Reshaping a nanobody against Aphanomyces thioredoxin

A tryptophan, with its broad, flat ring, stands just ahead of the Cys-Gly-Pro-Cys redox motif in thioredoxin from Aphanomyces. That tryptophan and the surface around it were the site for a nanobody of 125 residues, which was altered round by round. Every structure and every change in binding described here came from computation, and none was observed in an experiment.

The target sequence was: MTVHEKAFESAADFKAEITKPEYNDKLIIVDFTATWCGPCQAIKPALHDLATAEAGVVFFAIDVDDSDGASGELGISAMPTFHAYKNGNKVGEVVGASIDKLKALVATHK

The starting nanobody was: DVQLVESGGGLVNPGGSLRLSCAASGRTFSTYGMGWFRQAPGKEREFVVAIDKDGRTDDAVSLEGRFTISRDNAKNTVYLQINSLRPEDTAVYYCASLELRYEGGLLIYGRLHYWGQGTLVTVSS

Residues are numbered sequentially along each chain, without an antibody numbering scheme. In the starting model, the binder's framework residues Phe37 and Phe47 rested against the target's Trp36 and Gly38, respectively. From the binder's CDR3 loop, Leu106 lay against the target's Gly96 and Leu112 against its Trp36. The binder's Tyr109 lay across the target's Trp36, Cys37 and Pro39, and its backbone was hydrogen-bonded to that of the target's Met79. All replacements below were made in the binder.

Round one put lysine in place of Tyr109 and proline in place of Gly110, and predicted binding was worse than for the starting design. Gly110 had only brushed the target's Trp36, Ser77 and Met79, and the variant could not be placed on the target with confidence. Lysine offers no ring to cover a nonpolar surface, and proline restricts a backbone that glycine leaves flexible, so either could have been responsible.

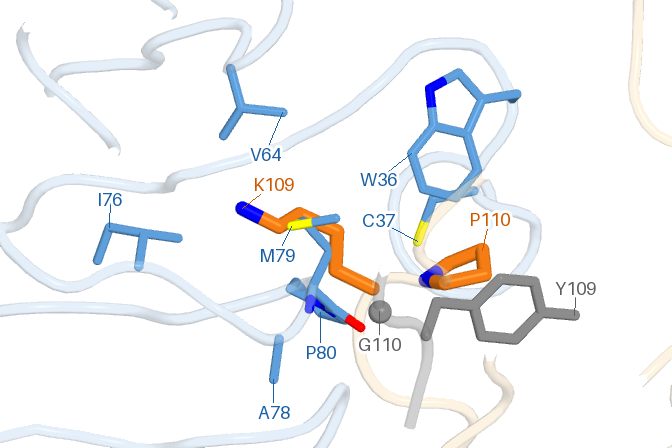
Lysine in place of Tyr109 and proline in place of Gly110, laid onto the earlier pose near target Trp36, Cys37 and Met79, with old side chains gray, new ones orange and target residues blue. The close-ups each come from a single predicted structure, whose polar contacts are dashed; the discussion ignores those that don't recur across predictions.

When round two introduced tryptophan in place of Leu107 and lysine in place of Arg111, the model predicted much tighter binding. Leu107 had grazed the target's Pro39, and the tryptophan reached lightly to Met79 and Pro80 as well. Arg111 had skimmed the target's Trp36, whereas the lysine made no consistent contact. A large ring plausibly suits this nonpolar patch, but such light contacts hardly explain so large a gain, and neither replacement was tested alone. Both were carried forward.

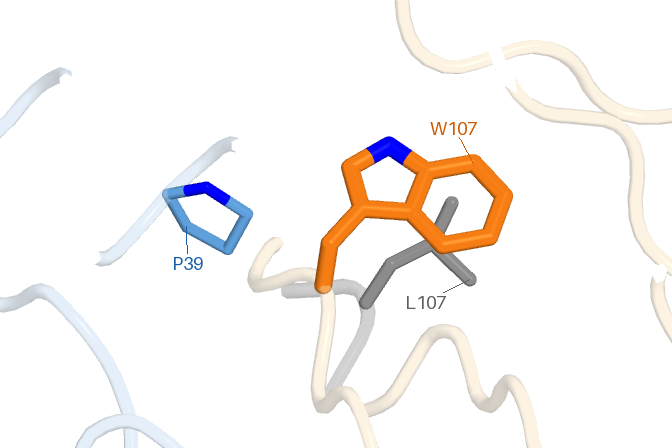
Tryptophan in place of Leu107, with target Pro39.

Per the model, round three's asparagine in place of Asp58 and histidine in place of Tyr109 probably impaired recognition of the target severely. Asp58, in CDR2, had just reached the target's Pro39, and no dependable pose emerged for the variant. Histidine has a smaller, more polar ring than tyrosine and may have covered the site poorly, though the charge lost at position 58 could also have mattered.

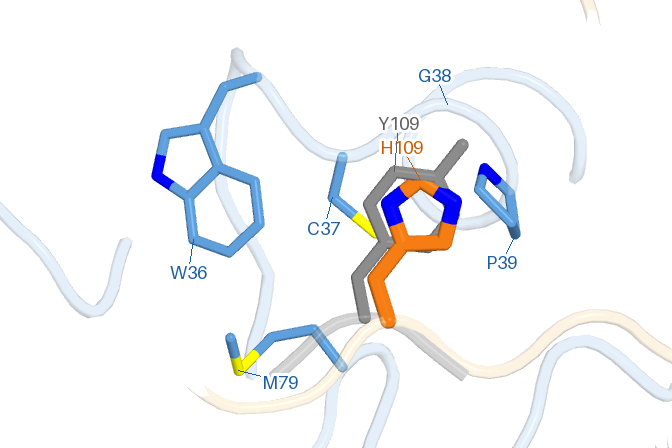
Histidine in place of Tyr109, with target Trp36, Cys37, Pro39 and Met79.

The variant of round four carried histidine in place of Ile108, and its predicted binding was diminished. The isoleucine had sat against the target's Ala78 and Val95, but the histidine kept only Val95. Elsewhere, the binder's Trp115 lost its contact with the target's Trp36. Alanine and valine side chains offer no hydrogen-bonding partners, so a polar ring was probably a poor match.

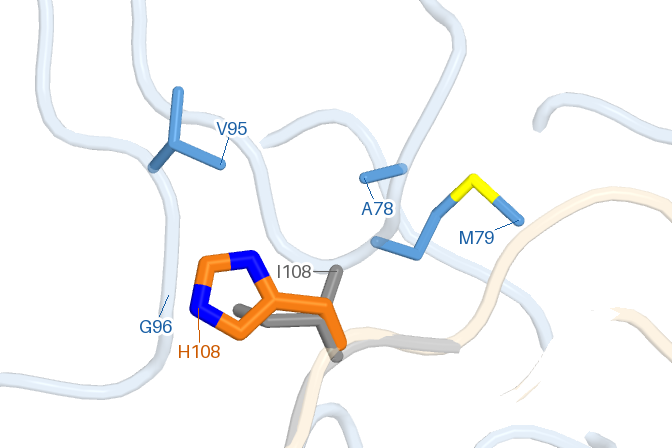
Histidine in place of Ile108, with target Ala78, Met79, Val95 and Gly96.

With asparagine in place of Asp58 and leucine in place of Tyr109, the complex of round five was expected to be far less stable. The model found no convincing arrangement to succeed the tyrosine's contacts with the target's Trp36, Cys37 and Pro39. Leucine is nonpolar but lacks a flat face, which may have hurt. Since Asn58 was present again, its share of the loss remained unknown.

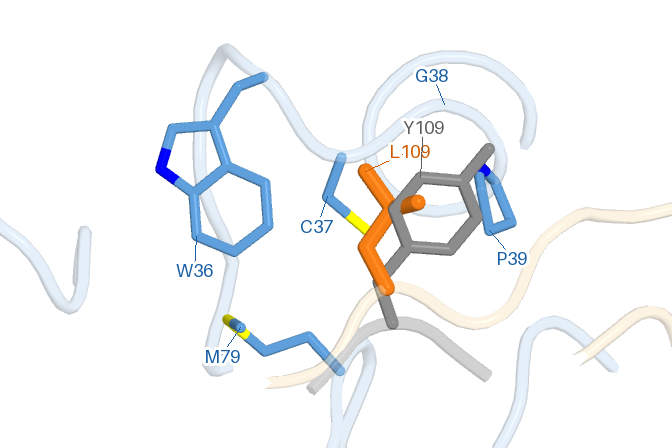
Leucine in place of Tyr109, laid onto the earlier pose beside target Trp36, Cys37 and Pro39.

Round six put glycine in place of Leu106 and glutamate in place of Gly110, and predicted binding was better than for the best design so far. Position 106 gave up its contact with the target's Gly96, and the binder's Trp115 came away from the target's Trp36. The glutamate kept the glycine's faint contacts with the target's Trp36, Ser77 and Met79 and added one with Ala78. These changes do not readily explain a gain, although moving a flexible glycine along the loop might have let it settle differently. The pair was kept.

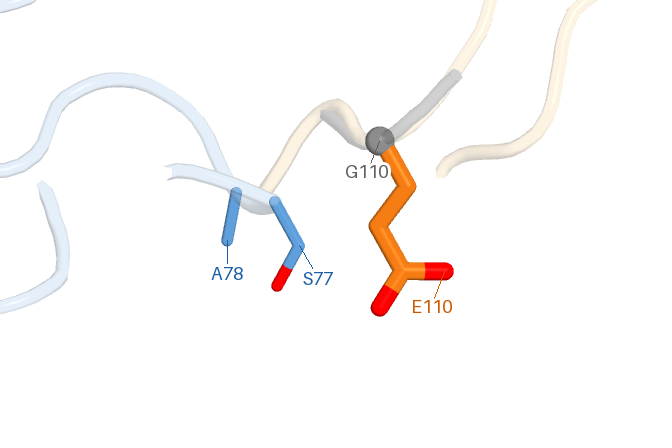
Glutamate in place of Gly110, with target Ser77 and Ala78.

When round seven introduced methionine in place of Asp58, the model predicted much looser binding. The aspartate had only grazed the target's Gly38 and Pro39, yet without it the binder had no reliable pose. Here position 58 was changed alone, so it mattered more than its contacts suggested. Perhaps a short, charged side chain supported the binder's own shape, or perhaps a longer one had no room.

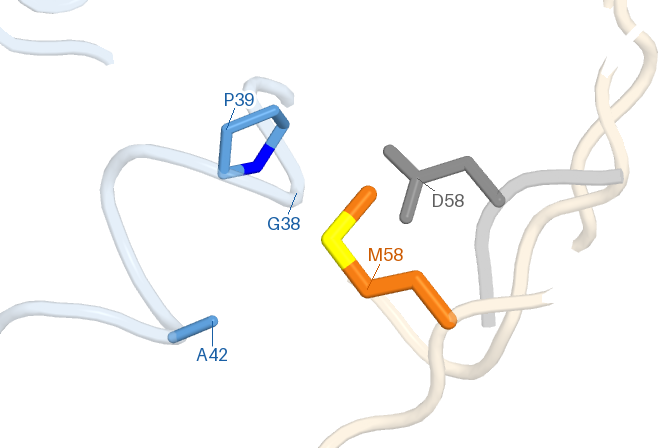
Methionine in place of Asp58, with target Gly38, Pro39 and Ala42.

According to the model, round eight's aspartate in place of Leu98 and arginine in place of Leu112 probably did great harm to recognition. Both leucines had bordered the target's Trp36, Leu112 closely and Leu98 lightly, and the variant's position was left uncertain. Burying charges beside a nonpolar ring costs them their surrounding water, a likely penalty that could not be divided between the two replacements.

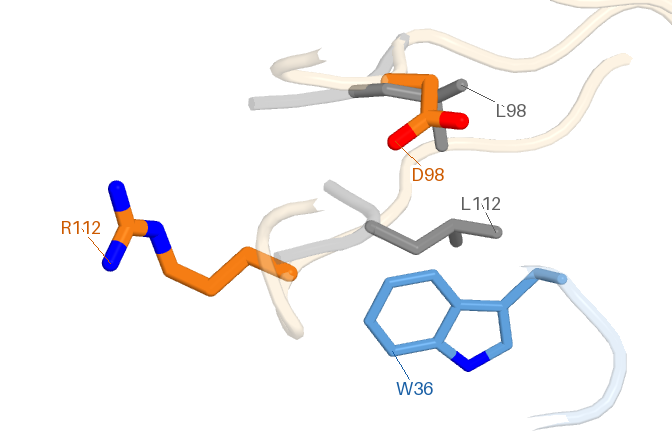
Arginine in place of Leu112 and aspartate in place of Leu98, laid onto the earlier pose around target Trp36.

Round nine's variant had glutamate in place of Ile108, and its computed binding was reduced. The glutamate still lay against the target's Ala78 and Val95, as the isoleucine had. The difference was therefore probably chemical: like the histidine before it, a polar group had been brought to a nonpolar surface.

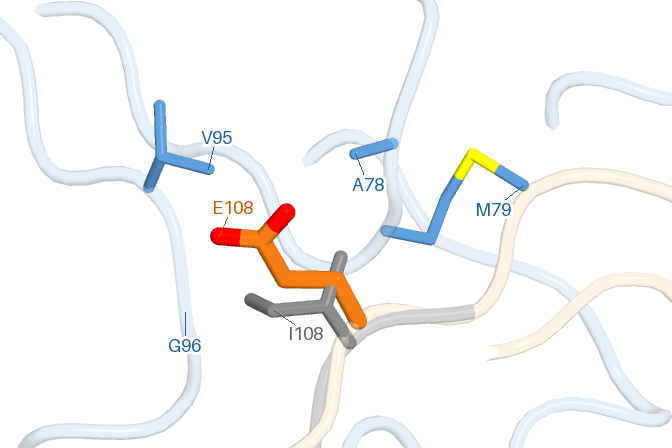
Glutamate in place of Ile108, with target Ala78, Met79, Val95 and Gly96.

Once the binder acquired tyrosine in place of Trp107 and alanine in place of Leu112, in round ten, the modelled complex was much less stable. In the best design so far, Trp107 had been pressed against the target's Pro39 and Leu112 against its Trp36. The variant yielded no trustworthy pose. Both replacements removed nonpolar bulk, so either or both may have left the site poorly covered.

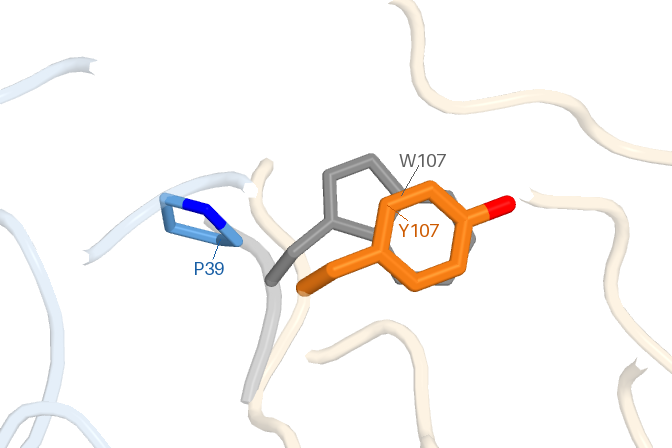
Tyrosine in place of Trp107, with target Pro39.

Round eleven put asparagine in place of Tyr109 and methionine in place of Glu110, and predicted binding was worse. The binder shifted, leaving the asparagine only glancing contacts, including the target's Pro39, Met79 and Val95. The methionine took over much of the tyrosine's role, lying against the target's Trp36 and Pro39 and making the backbone hydrogen bond with its Met79. The binder's Glu44 now met the target's Thr35, and its Arg45 formed hydrogen bonds to the backbone at the target's Thr35 and Trp36. However, the binder's Ile108 lost the target's Ala78 and Val95, and the new contacts apparently did not repay what was given up.

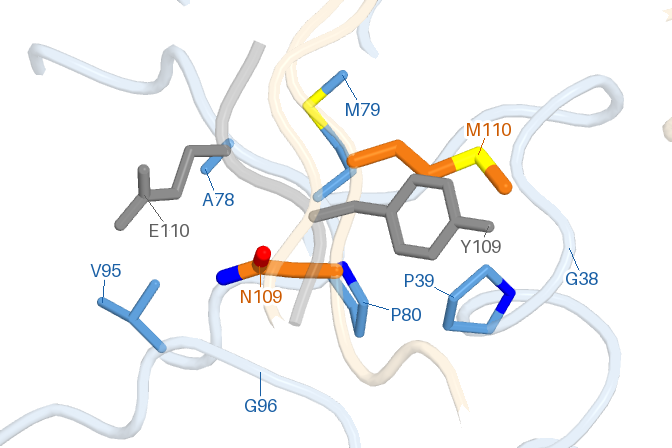
Asparagine in place of Tyr109 and methionine in place of Glu110, with the old binder laid onto the new pose near target Pro39, Met79 and Val95.

When round twelve introduced glutamine in place of Asp58 and glutamate in place of Ile108, the prediction was for far looser binding. The old residues had reached the target's Gly38 and Pro39 and its Ala78 and Val95, respectively, but the variant could not be positioned reliably. Glu108 alone had cost less and kept a pose, which suggested that the glutamine added damage of its own.

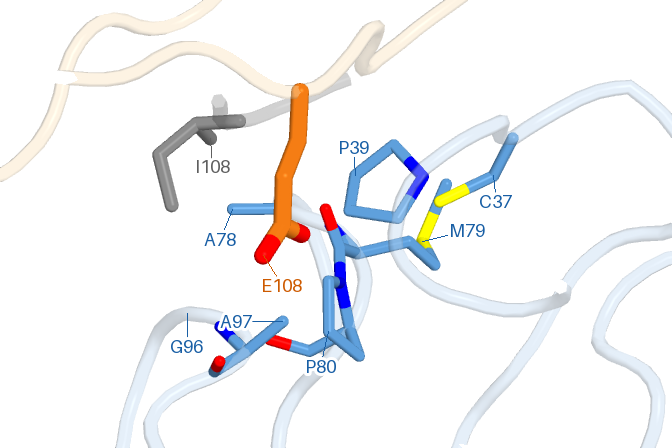
Glutamate in place of Ile108, laid onto the earlier pose near target Ala78, Met79 and Gly96.

Per the model, round thirteen's phenylalanine in place of Asp58 and glutamate in place of Lys111 probably weakened recognition greatly. Asp58 had skimmed the target's Gly38 and Pro39, and Lys111 its Trp36, and no credible pose followed their replacement. A bulky ring at 58 failing would agree with the methionine result, but the charge reversal at 111 could have contributed.

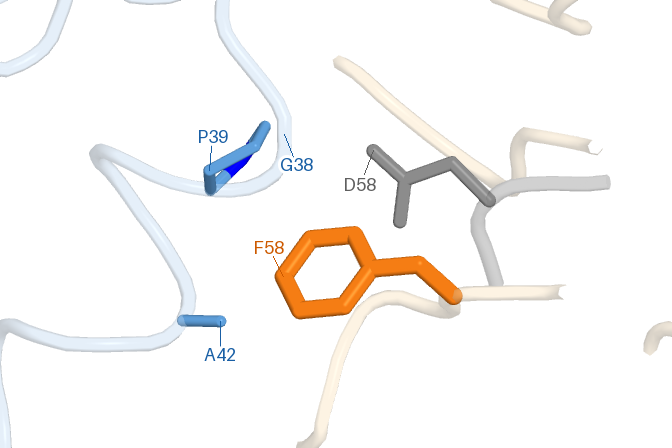
Phenylalanine in place of Asp58, with target Gly38, Pro39 and Ala42.

The variant of round fourteen carried asparagine in place of Asp58 and phenylalanine in place of Tyr109, and its predicted binding was sharply diminished. Phenylalanine retains the ring that had lain on the target's Trp36, Cys37 and Pro39, yet the model could not settle on a pose. Both changes were chemically modest, so the aspartate's charge, the tyrosine's hydroxyl or both may have been important.

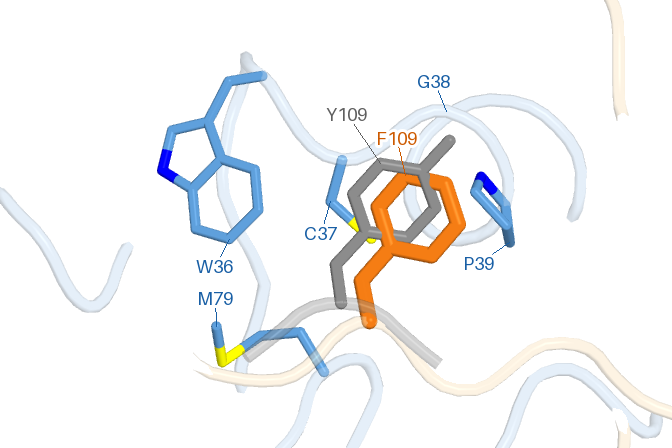
Phenylalanine in place of Tyr109, with target Trp36, Cys37, Pro39 and Met79.

With serine in place of Lys111, the complex of round fifteen was expected to be about as stable as before. Each side chain only brushed the target's Trp36, suggesting that neither length nor positive charge was needed here. The best design so far retained its lysine.

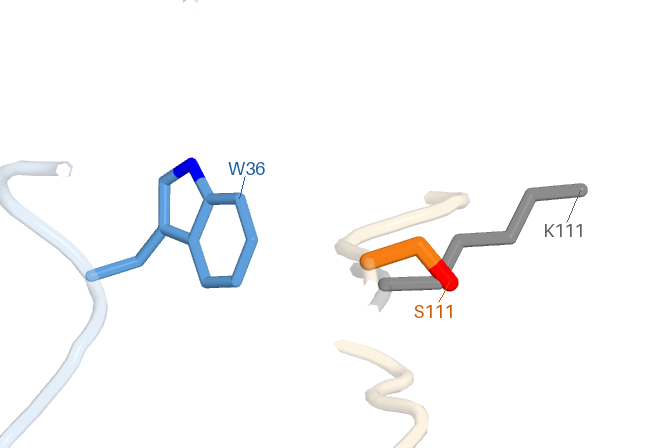
Serine in place of Lys111, with target Trp36.

Round sixteen put leucine in place of Ile108, and predicted binding was far better. Both residues lay against the target's Ala78 and Val95, so the contacts alone do not account for the gain. Leucine is similarly nonpolar but branches one carbon farther from the backbone, which may have allowed a closer fit or a less strained loop. It was carried forward.

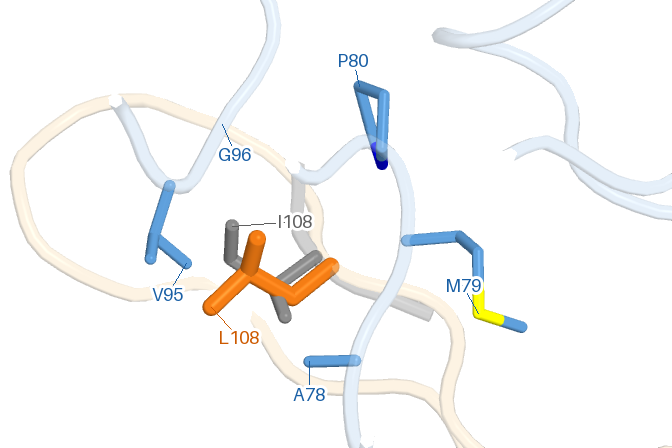
Leucine in place of Ile108, with target Ala78, Met79, Val95 and Gly96.

When round seventeen introduced phenylalanine in place of Leu98, the model predicted much looser binding. The leucine had made only slight contact with the target's Trp36, and the variant had no well-defined pose. Since phenylalanine is also nonpolar, its larger, rigid ring may have crowded the tryptophan or the base of the binder's CDR3.

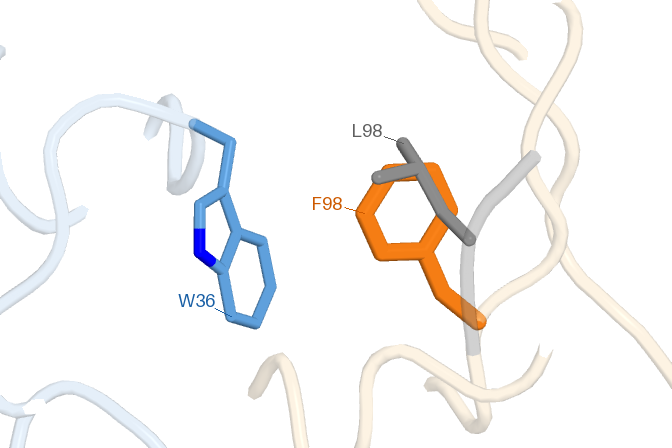
Phenylalanine in place of Leu98, with target Trp36.

By the model's estimate, round eighteen's asparagine in place of Tyr109 probably impaired recognition badly. No secure pose replaced the one in which the tyrosine had covered the target's Trp36, Cys37 and Pro39, and a small amide was probably unable to do that job. The milder loss in round eleven hinted that Met110 had partly compensated, though those designs also differed at position 108.

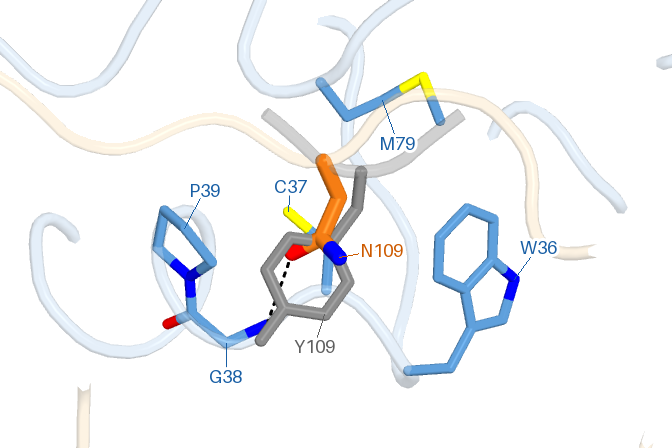
Asparagine in place of Tyr109, with target Trp36, Cys37, Pro39 and Met79.

Round nineteen's variant had glutamate in place of Tyr109, and its computed binding was greatly reduced. The model could not place it with any assurance. Glutamate could in principle make the same backbone hydrogen bond with the target's Met79, so the loss more likely came from exchanging a ring for a charge beside the target's Trp36 and Pro39.

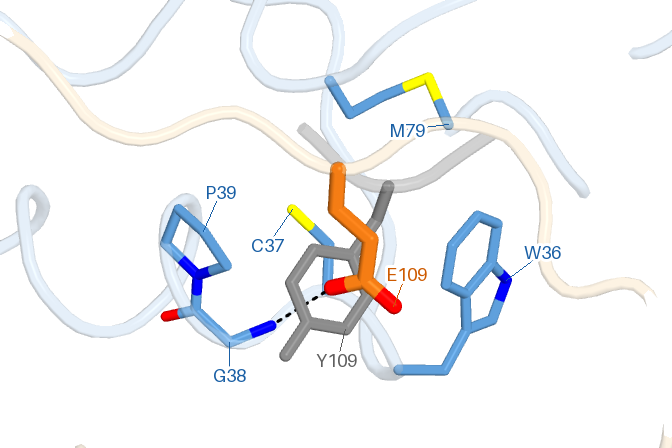
Glutamate in place of Tyr109, with target Trp36, Cys37, Pro39 and Met79.

The best design overall was the one from round sixteen, which differed from the start by Gly106, Trp107, Leu108, Glu110 and Lys111. It was predicted to bind far better than the starting nanobody, and its interface was modelled with confidence.

Its sequence was: DVQLVESGGGLVNPGGSLRLSCAASGRTFSTYGMGWFRQAPGKEREFVVAIDKDGRTDDAVSLEGRFTISRDNAKNTVYLQINSLRPEDTAVYYCASLELRYEGGGWLYEKLHYWGQGTLVTVSS

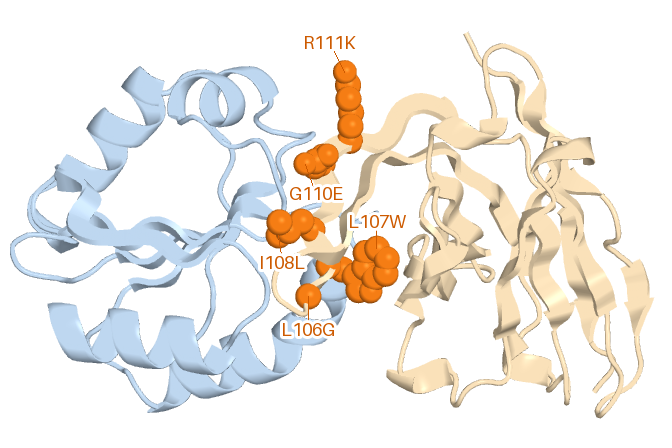
The whole final complex, with the target pale blue, the binder pale orange and the side chains that differ from the start as orange spheres.

For this target, the predictions favored a mostly nonpolar interface built around its Trp36 and Pro39. The binder's Tyr109 was central, covering the target's Trp36, Cys37 and Pro39 while its backbone paired with Met79, and no variant lacking it did as well. The binder's Phe37 and Leu112 also lay against the target's Trp36, and its Phe47 against Gly38, although the two phenylalanines were never varied. At binder position 108, facing the target's Ala78 and Val95, the model preferred an aliphatic side chain, leucine well ahead of isoleucine. It also favored Trp107 on the target's Pro39 and Glu110 by its Ala78, though each arrived with a second replacement. Position 111 accepted serine as readily as lysine.

The predictions argued against small polar or charged residues at binder position 109, polar ones at 108 and an aromatic ring at 98, and, less certainly, against charging or shrinking Leu112. They also favored leaving the binder's Asp58 alone: despite its faint contact with the target, every variant that replaced it was predicted to bind far worse.